# Designing a nanobody against a YlbF family regulator

The target is a YlbF family regulator from a Mollicutes bacterium: MLDVLIKTDDTIDLIDQSDIIKSLKKLKKEIDKNDEVQMLISNFNKHKKKYENDLIITKQLSLAKEELYNHPLIYEYRKLFNELNLSILLFNTKILKLLNNKSNVCNNGV

The starting nanobody, numbered sequentially rather than by an antibody scheme: QVQLVESGGGLVQAEGSLRLSCLVSGDISSYYSMGWYRQAPGKQREFVARIFSEGDTYYADSVRGRFTISKDNSKKTLYLQMGSLQPEDTAVYYCRLWYYNVYWGQGTQVTVSS

All structures here are computed models, and all binding outcomes are predictions rather than measurements.

## 1. Y99D and Y100G

Consider Y99D and Y100G, both in the binder's CDR3 loop. Do they raise, lower, or preserve binding to the target? They are predicted to raise it, and the variant becomes the current lead.

Both tyrosines originally rest against the target's Leu63. Their replacements only graze it, with Gly100 also brushing target Glu66. Giving up hydrophobic packing usually carries a cost, so the contacts do not explain this gain.

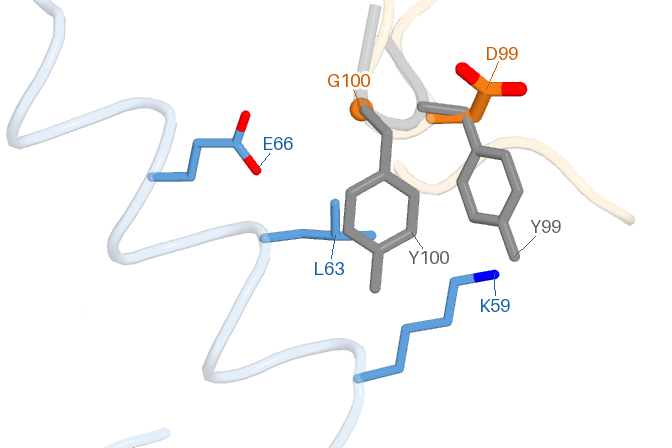
Y99D and Y100G, with old side chains in gray, new ones in orange, and target Lys59, Leu63 and Glu66 in blue. Here and below, any dashes link polar atoms that lie close in one sampled model; the text follows the consensus of the predictions, so the two can differ.

## 2. Y32V, F52S and D99S

How would you characterise the impact of Y32V, F52S and D99S on the bound state? It is greatly destabilised in the model, so the current lead stays.

In the lead, Tyr32 of CDR1 hydrogen-bonds to target Asn43 and His47 and lies against Gln60 and Leu63. Phe52 of CDR2 covers target Met39 and Asn43, while binder Asp99 makes little contact. The variant cannot be placed reliably, perhaps because valine and serine are too small to replace the rings.

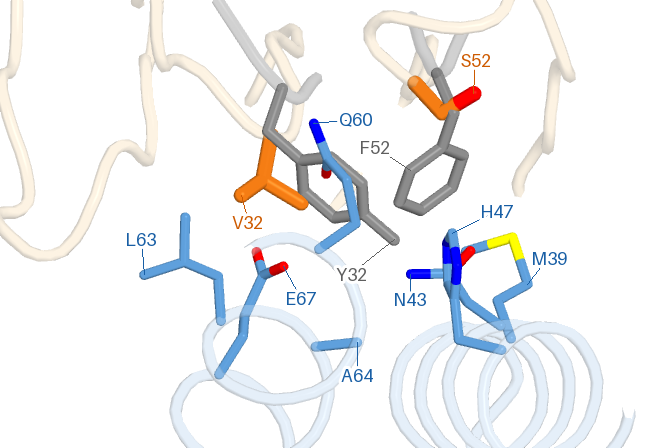
Y32V and F52S near target Met39, Asn43, His47 and Leu63.

## 3. F52L, D56G and R96N

Rank the variant carrying F52L, D56G and R96N against the current lead: which binds more strongly? The lead does, by a wide predicted margin, and it is kept.

Along with the Phe52 ring, the binder gives up the charges that pair Asp56 in CDR2 with target Lys46, and Arg96 in CDR3 with target Glu67. No convincing complex emerges, and the separate costs cannot be untangled.

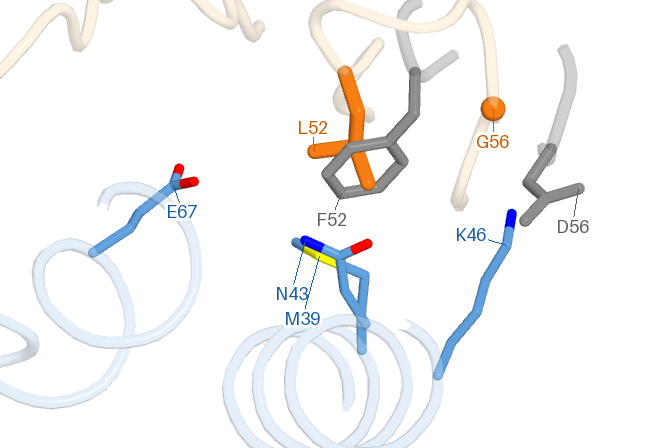
F52L and D56G beside target Met39, Asn43 and Lys46.

## 4. R50Q and F52M

Is the variant with R50Q and F52M worse at binding than the current lead? Yes, it is predicted to be worse, and it is set aside.

Arg50 in CDR2 forms salt bridges with target Glu36 and Glu67. Glutamine keeps its packing against target Met39 and hydrogen-bonds to Glu67, as binder Ser33 now does, but neutral partners probably serve these acids less well. Binder Met52 touches target Asn43 without covering Met39, and binder Tyr58 stops packing against target Ser42.

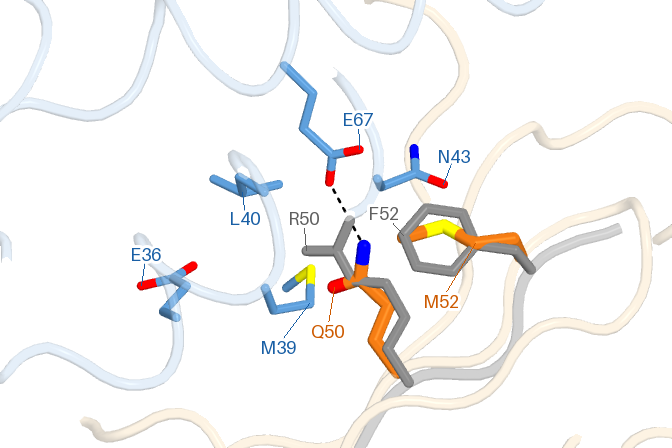
R50Q and F52M with target Glu36, Met39, Asn43 and Glu67.

## 5. Y32L, E54D and D99Y

Consider Y32L, E54D and D99Y. Do they raise, lower, or preserve binding? They lower predicted binding sharply, and none is retained.

Leucine cannot make the hydrogen bonds of binder Tyr32, and shortening Glu54 in CDR2 may strain its salt bridge to target Lys46. D99Y restores the starting residue. Without a dependable model of the complex, these explanations remain tentative.

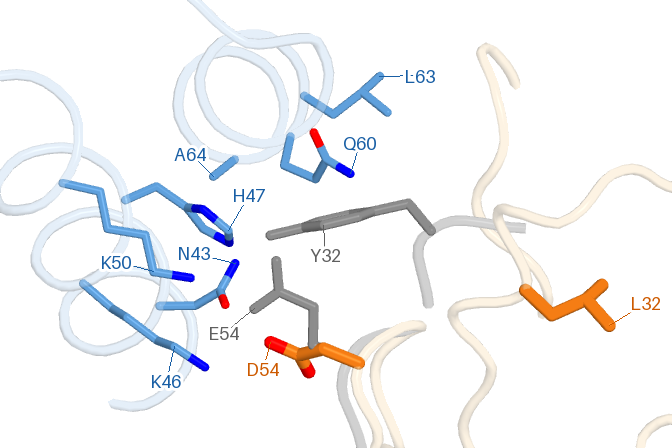
Y32L and E54D overlaid on the earlier design's pose, near target Asn43, Lys46, His47 and Leu63.

## 6. Y32R, R50G and Y58P

What do Y32R, R50G and Y58P do to the bound state? The modelled complex is destabilised, leaving the current lead in place.

Binder Arg32 hydrogen-bonds to target Asn43, lies along Leu63 and Ala64, and pairs with Glu67. Binder Ser33, Phe52 and Ser53 also gain contacts. However, Gly50 offers nothing in place of the arginine's salt bridges, and Pro58 in CDR2 touches target Met39 but lacks the tyrosine's packing and hydrogen bond with Ser42. The losses seem to outweigh the gains.

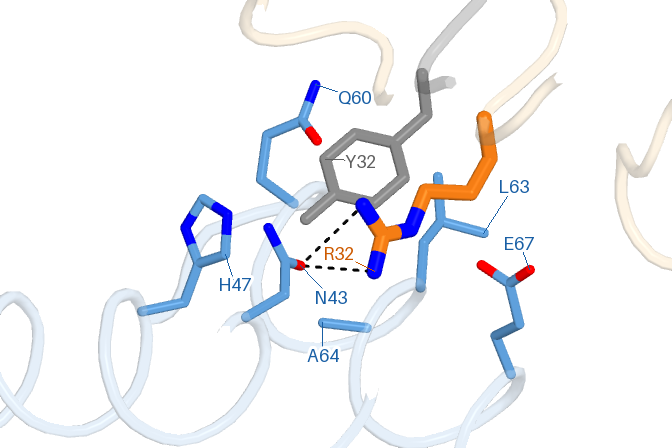
Y32R among target Asn43, Leu63, Ala64 and Glu67.

## 7. Y58H and W98G

Which binds more strongly, the variant with Y58H and W98G or the current lead? The lead is predicted to be far stronger, and it stays.

Binder His58 still meets target Met39 but lets go of Ser42. Trp98 in CDR3 lies across target Leu63, Glu66 and Glu67, whereas glycine scarcely reaches Glu67. Binder Tyr32 and Ser33 pick up contacts with that glutamate, but Arg50 loses its bridge to it, and framework Phe47 and Ala60 stop packing against target Asp35. This wider rearrangement may matter more than either local loss.

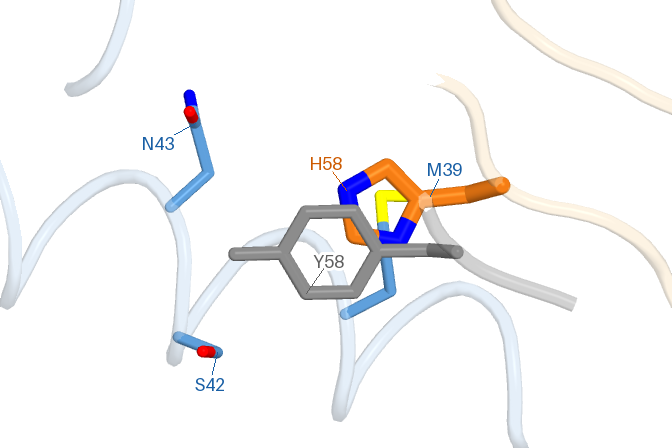
Y58H beside target Met39, Ser42 and Asn43.

## 8. D56V, W98S and G100Y

Is the variant with D56V, W98S and G100Y a worse binder than the current lead? No, it is predicted to be better. It becomes the lead, carrying Asp99 forward with it.

The restored Tyr100 packs against target Lys59 and Leu63, where glycine offered little. Binder Asp99 now forms a salt bridge with that lysine, and Tyr32 gains a hydrogen bond to the backbone of target Ala64. Meanwhile Val56 gives up the bridge to target Lys46, and Ser98 makes no lasting contact. Neither that bridge nor the tryptophan appears essential here, though no single substitution can claim the gain.

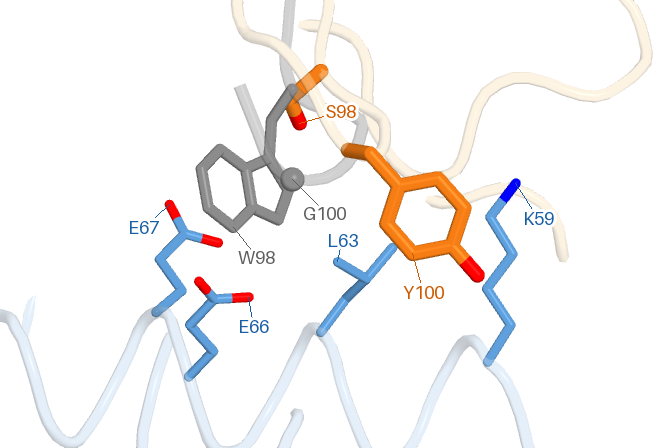
W98S and G100Y with target Lys59, Leu63, Glu66 and Glu67.

## 9. F52R, D99G and Y100F

Consider F52R, D99G and Y100F. Does binding rise, fall, or hold? It falls steeply in the prediction, so the current lead is unchanged.

The variant finds no clear binding position. Arginine puts a charge where binder Phe52 covers the target's nonpolar Met39, and glycine removes the acid paired with target Lys59. Either could hurt. Phe100 keeps the ring and sheds only a hydroxyl, but its effect is not isolated.

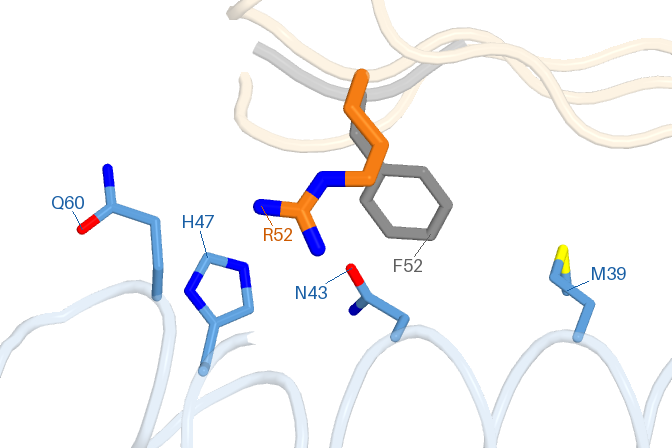
F52R overlaid on the earlier design's pose, near target Met39, Asn43, His47 and Gln60.

## 10. R50Y and V56I

How would you describe the effect of R50Y and V56I on the bound state? It is predicted to be strongly destabilised, and both substitutions are dropped.

Binder Tyr50 still lies against target Met39 and hydrogen-bonds to Glu67, but the salt bridges to Glu36 and Glu67 vanish. Ile56 packs against target Lys46, which valine only skims. Binder Tyr58 gains a hydrogen bond to target Ser42, while Tyr32 loses its bond to target Ala64. As in step 4, the missing positive charge is a plausible cause.

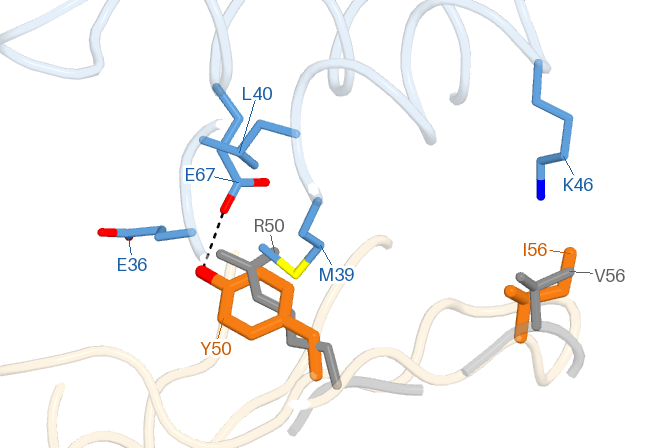
R50Y and V56I with target Glu36, Met39, Lys46 and Glu67.

## 11. Y58W and Y100E

Rank the Y58W and Y100E variant against the current lead: which holds the target more tightly? The lead is expected to, and it is retained.

Binder Trp58 keeps target Met39 and Ser42 but trades Asn43 for Gln38. Glu100 forms a salt bridge with target Lys59, yet binder Asp99 loses its own, so the lysine merely changes partners. The packing of Tyr100 against target Leu63 and the bond from Tyr32 to target Ala64 also go, which may tip the balance.

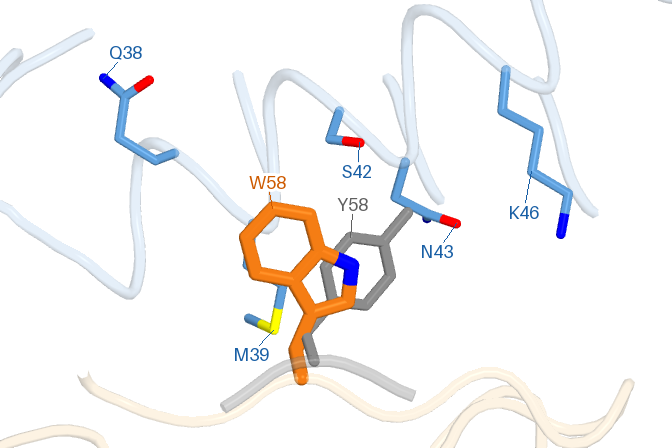
Y58W near target Gln38, Met39, Ser42 and Asn43.

## 12. F52M and Y58F

Does the variant with F52M and Y58F bind worse than the current lead? Yes, far worse by prediction, and it is discarded.

In the lead, both CDR2 rings press against target Met39 and Asn43, and Tyr58 also meets target Ser42. The replacements remain hydrophobic, yet no trustworthy bound arrangement results. This patch may need a flat ring at binder position 52, a hydroxyl at 58, or both.

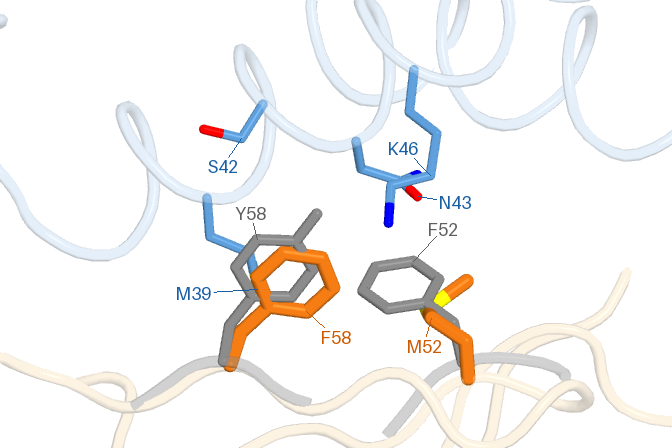
F52M and Y58F overlaid on the earlier design's pose, beside target Met39, Ser42 and Asn43.

## 13. E54Q and V56I

Consider E54Q and V56I in CDR2. Do they raise, lower, or preserve binding? They greatly lower computed binding, and the current lead stands.

In the lead, Glu54 only brushes target His47, and Val56 only brushes target Lys46. Even so, the variant cannot be docked with confidence. Losing a negative charge near that lysine might matter, but such slight contacts do not explain so large a drop.

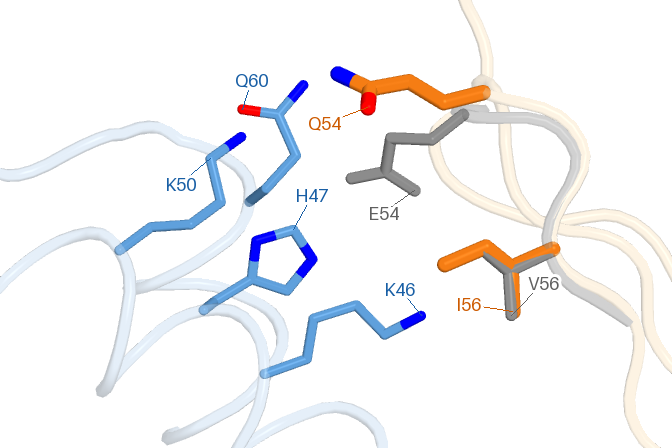
E54Q and V56I overlaid on the earlier design's pose, near target Lys46, His47 and Lys50.

## 14. R50N and F52G

How does the bound state respond to R50N and F52G? It is severely destabilised in the model, so neither is kept.

Binder Asn50 touches target Met39 but cannot replace the salt bridges, and Gly52 abandons the ring's contacts. Binder Tyr32 loses its bond to target Asn43, and Asp99 its bridge to target Lys59. New links from binder Glu54 to target Lys50 and from binder Ser98 to target Glu67 apparently fail to compensate.

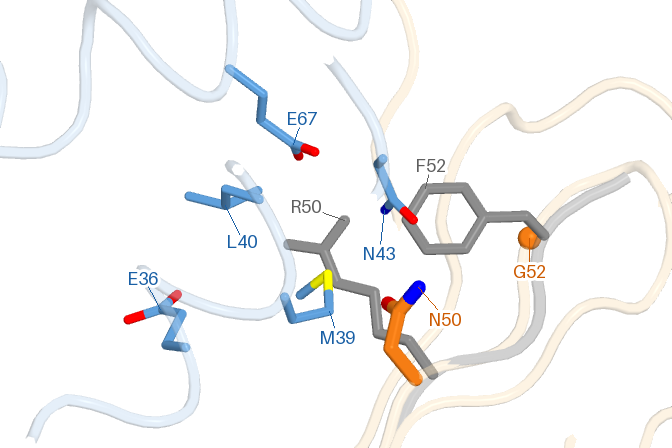
R50N and F52G with target Glu36, Met39, Asn43 and Glu67.

## 15. S30E, Y32R and R50I

Set the variant with S30E, Y32R and R50I beside the current lead: which binds more strongly? The prediction heavily favors the lead, which remains.

Ser30 in CDR1 is at the fringe of the interface, just reaching target Lys59. Glutamate could in principle pair with that lysine, but there is no credible complex to show it. Removing the Tyr32 ring and placing nonpolar Ile50 by the target's glutamates are likely liabilities.

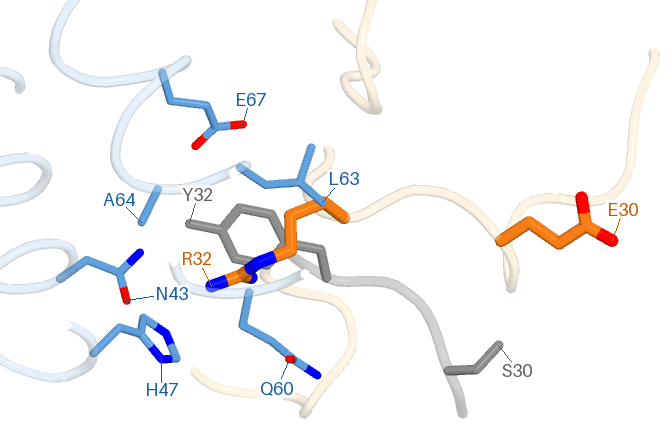
S30E and Y32R with target Asn43, Gln60, Leu63 and Ala64.

## 16. Y32M, F52L and Y100P

Is the variant with Y32M, F52L and Y100P worse at binding than the current lead? Yes, it is predicted to be much worse, and it is not adopted.

Each binder loop loses an aromatic ring that rests on the target: Tyr32 on Gln60, Leu63 and Ala64, Phe52 on Met39 and Asn43, and Tyr100 on Lys59 and Leu63. The model leaves the variant's placement uncertain, suggesting that hydrophobic character alone is not enough. Proline may also reshape CDR3.

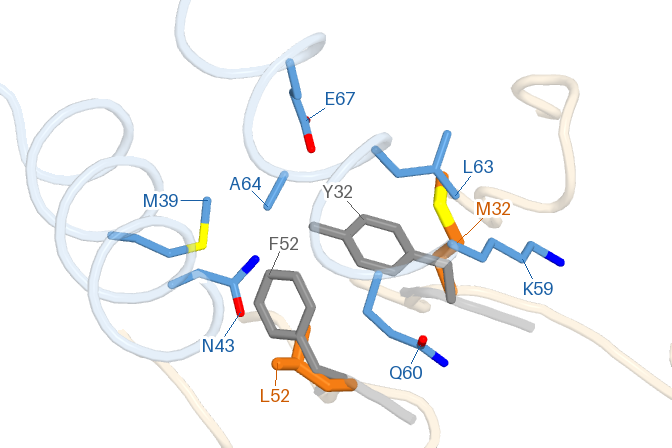
Y32M and F52L overlaid on the earlier design's pose, near target Met39, Asn43, Leu63 and Ala64.

## The resulting design

The best design overall comes from step 8: QVQLVESGGGLVQAEGSLRLSCLVSGDISSYYSMGWYRQAPGKQREFVARIFSEGVTYYADSVRGRFTISKDNSKKTLYLQMGSLQPEDTAVYYCRLSDYNVYWGQGTQVTVSS

It differs from the start by D56V, W98S and Y99D, with position 100 back at tyrosine, and it is predicted to bind far better. Confidence in its modelled interface is moderate.

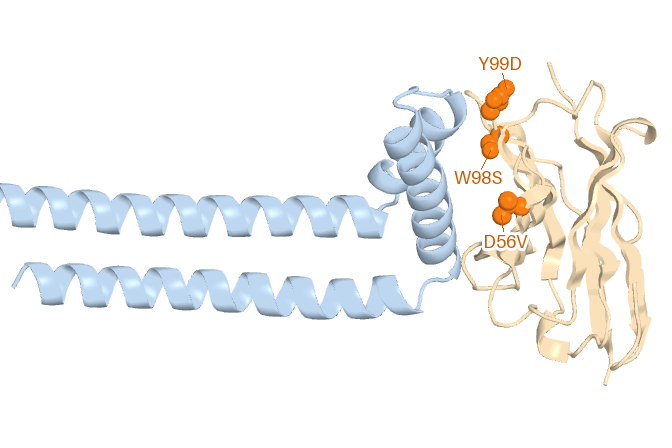
The whole final complex, with the target in pale blue, the binder in pale orange, and side chains that differ from the start as orange spheres.

## What this target wants from a binder

On this helical surface, the predictions favor a binder that keeps Tyr32, Arg50, Phe52 and Tyr58. Position 32 suits a hydrogen-bonding ring that can reach target Asn43 and Ala64 while covering Leu63. Position 50 suits a long, positive side chain between target Glu36 and Glu67. Phenylalanine at 52 and tyrosine at 58 supply flat faces around target Met39 and Asn43. Every variant altering any of these fares worse, although each carries more than one substitution.

In CDR3, the favored combination is an acid at 99 and tyrosine at 100, facing target Lys59 and Leu63, with Arg96 paired to target Glu67. Alongside these, binder positions 56 and 98 accept valine and serine. Framework Tyr37, Phe47, Ala60 and Asp61 meet the target around Asp35 and Glu36, but their importance is untested.

The predictions argue against neutralising binder Arg50, replacing the rings at 32, 52 and 58 even with similar side chains, or assuming that a lightly engaged residue such as Glu54 is free to change.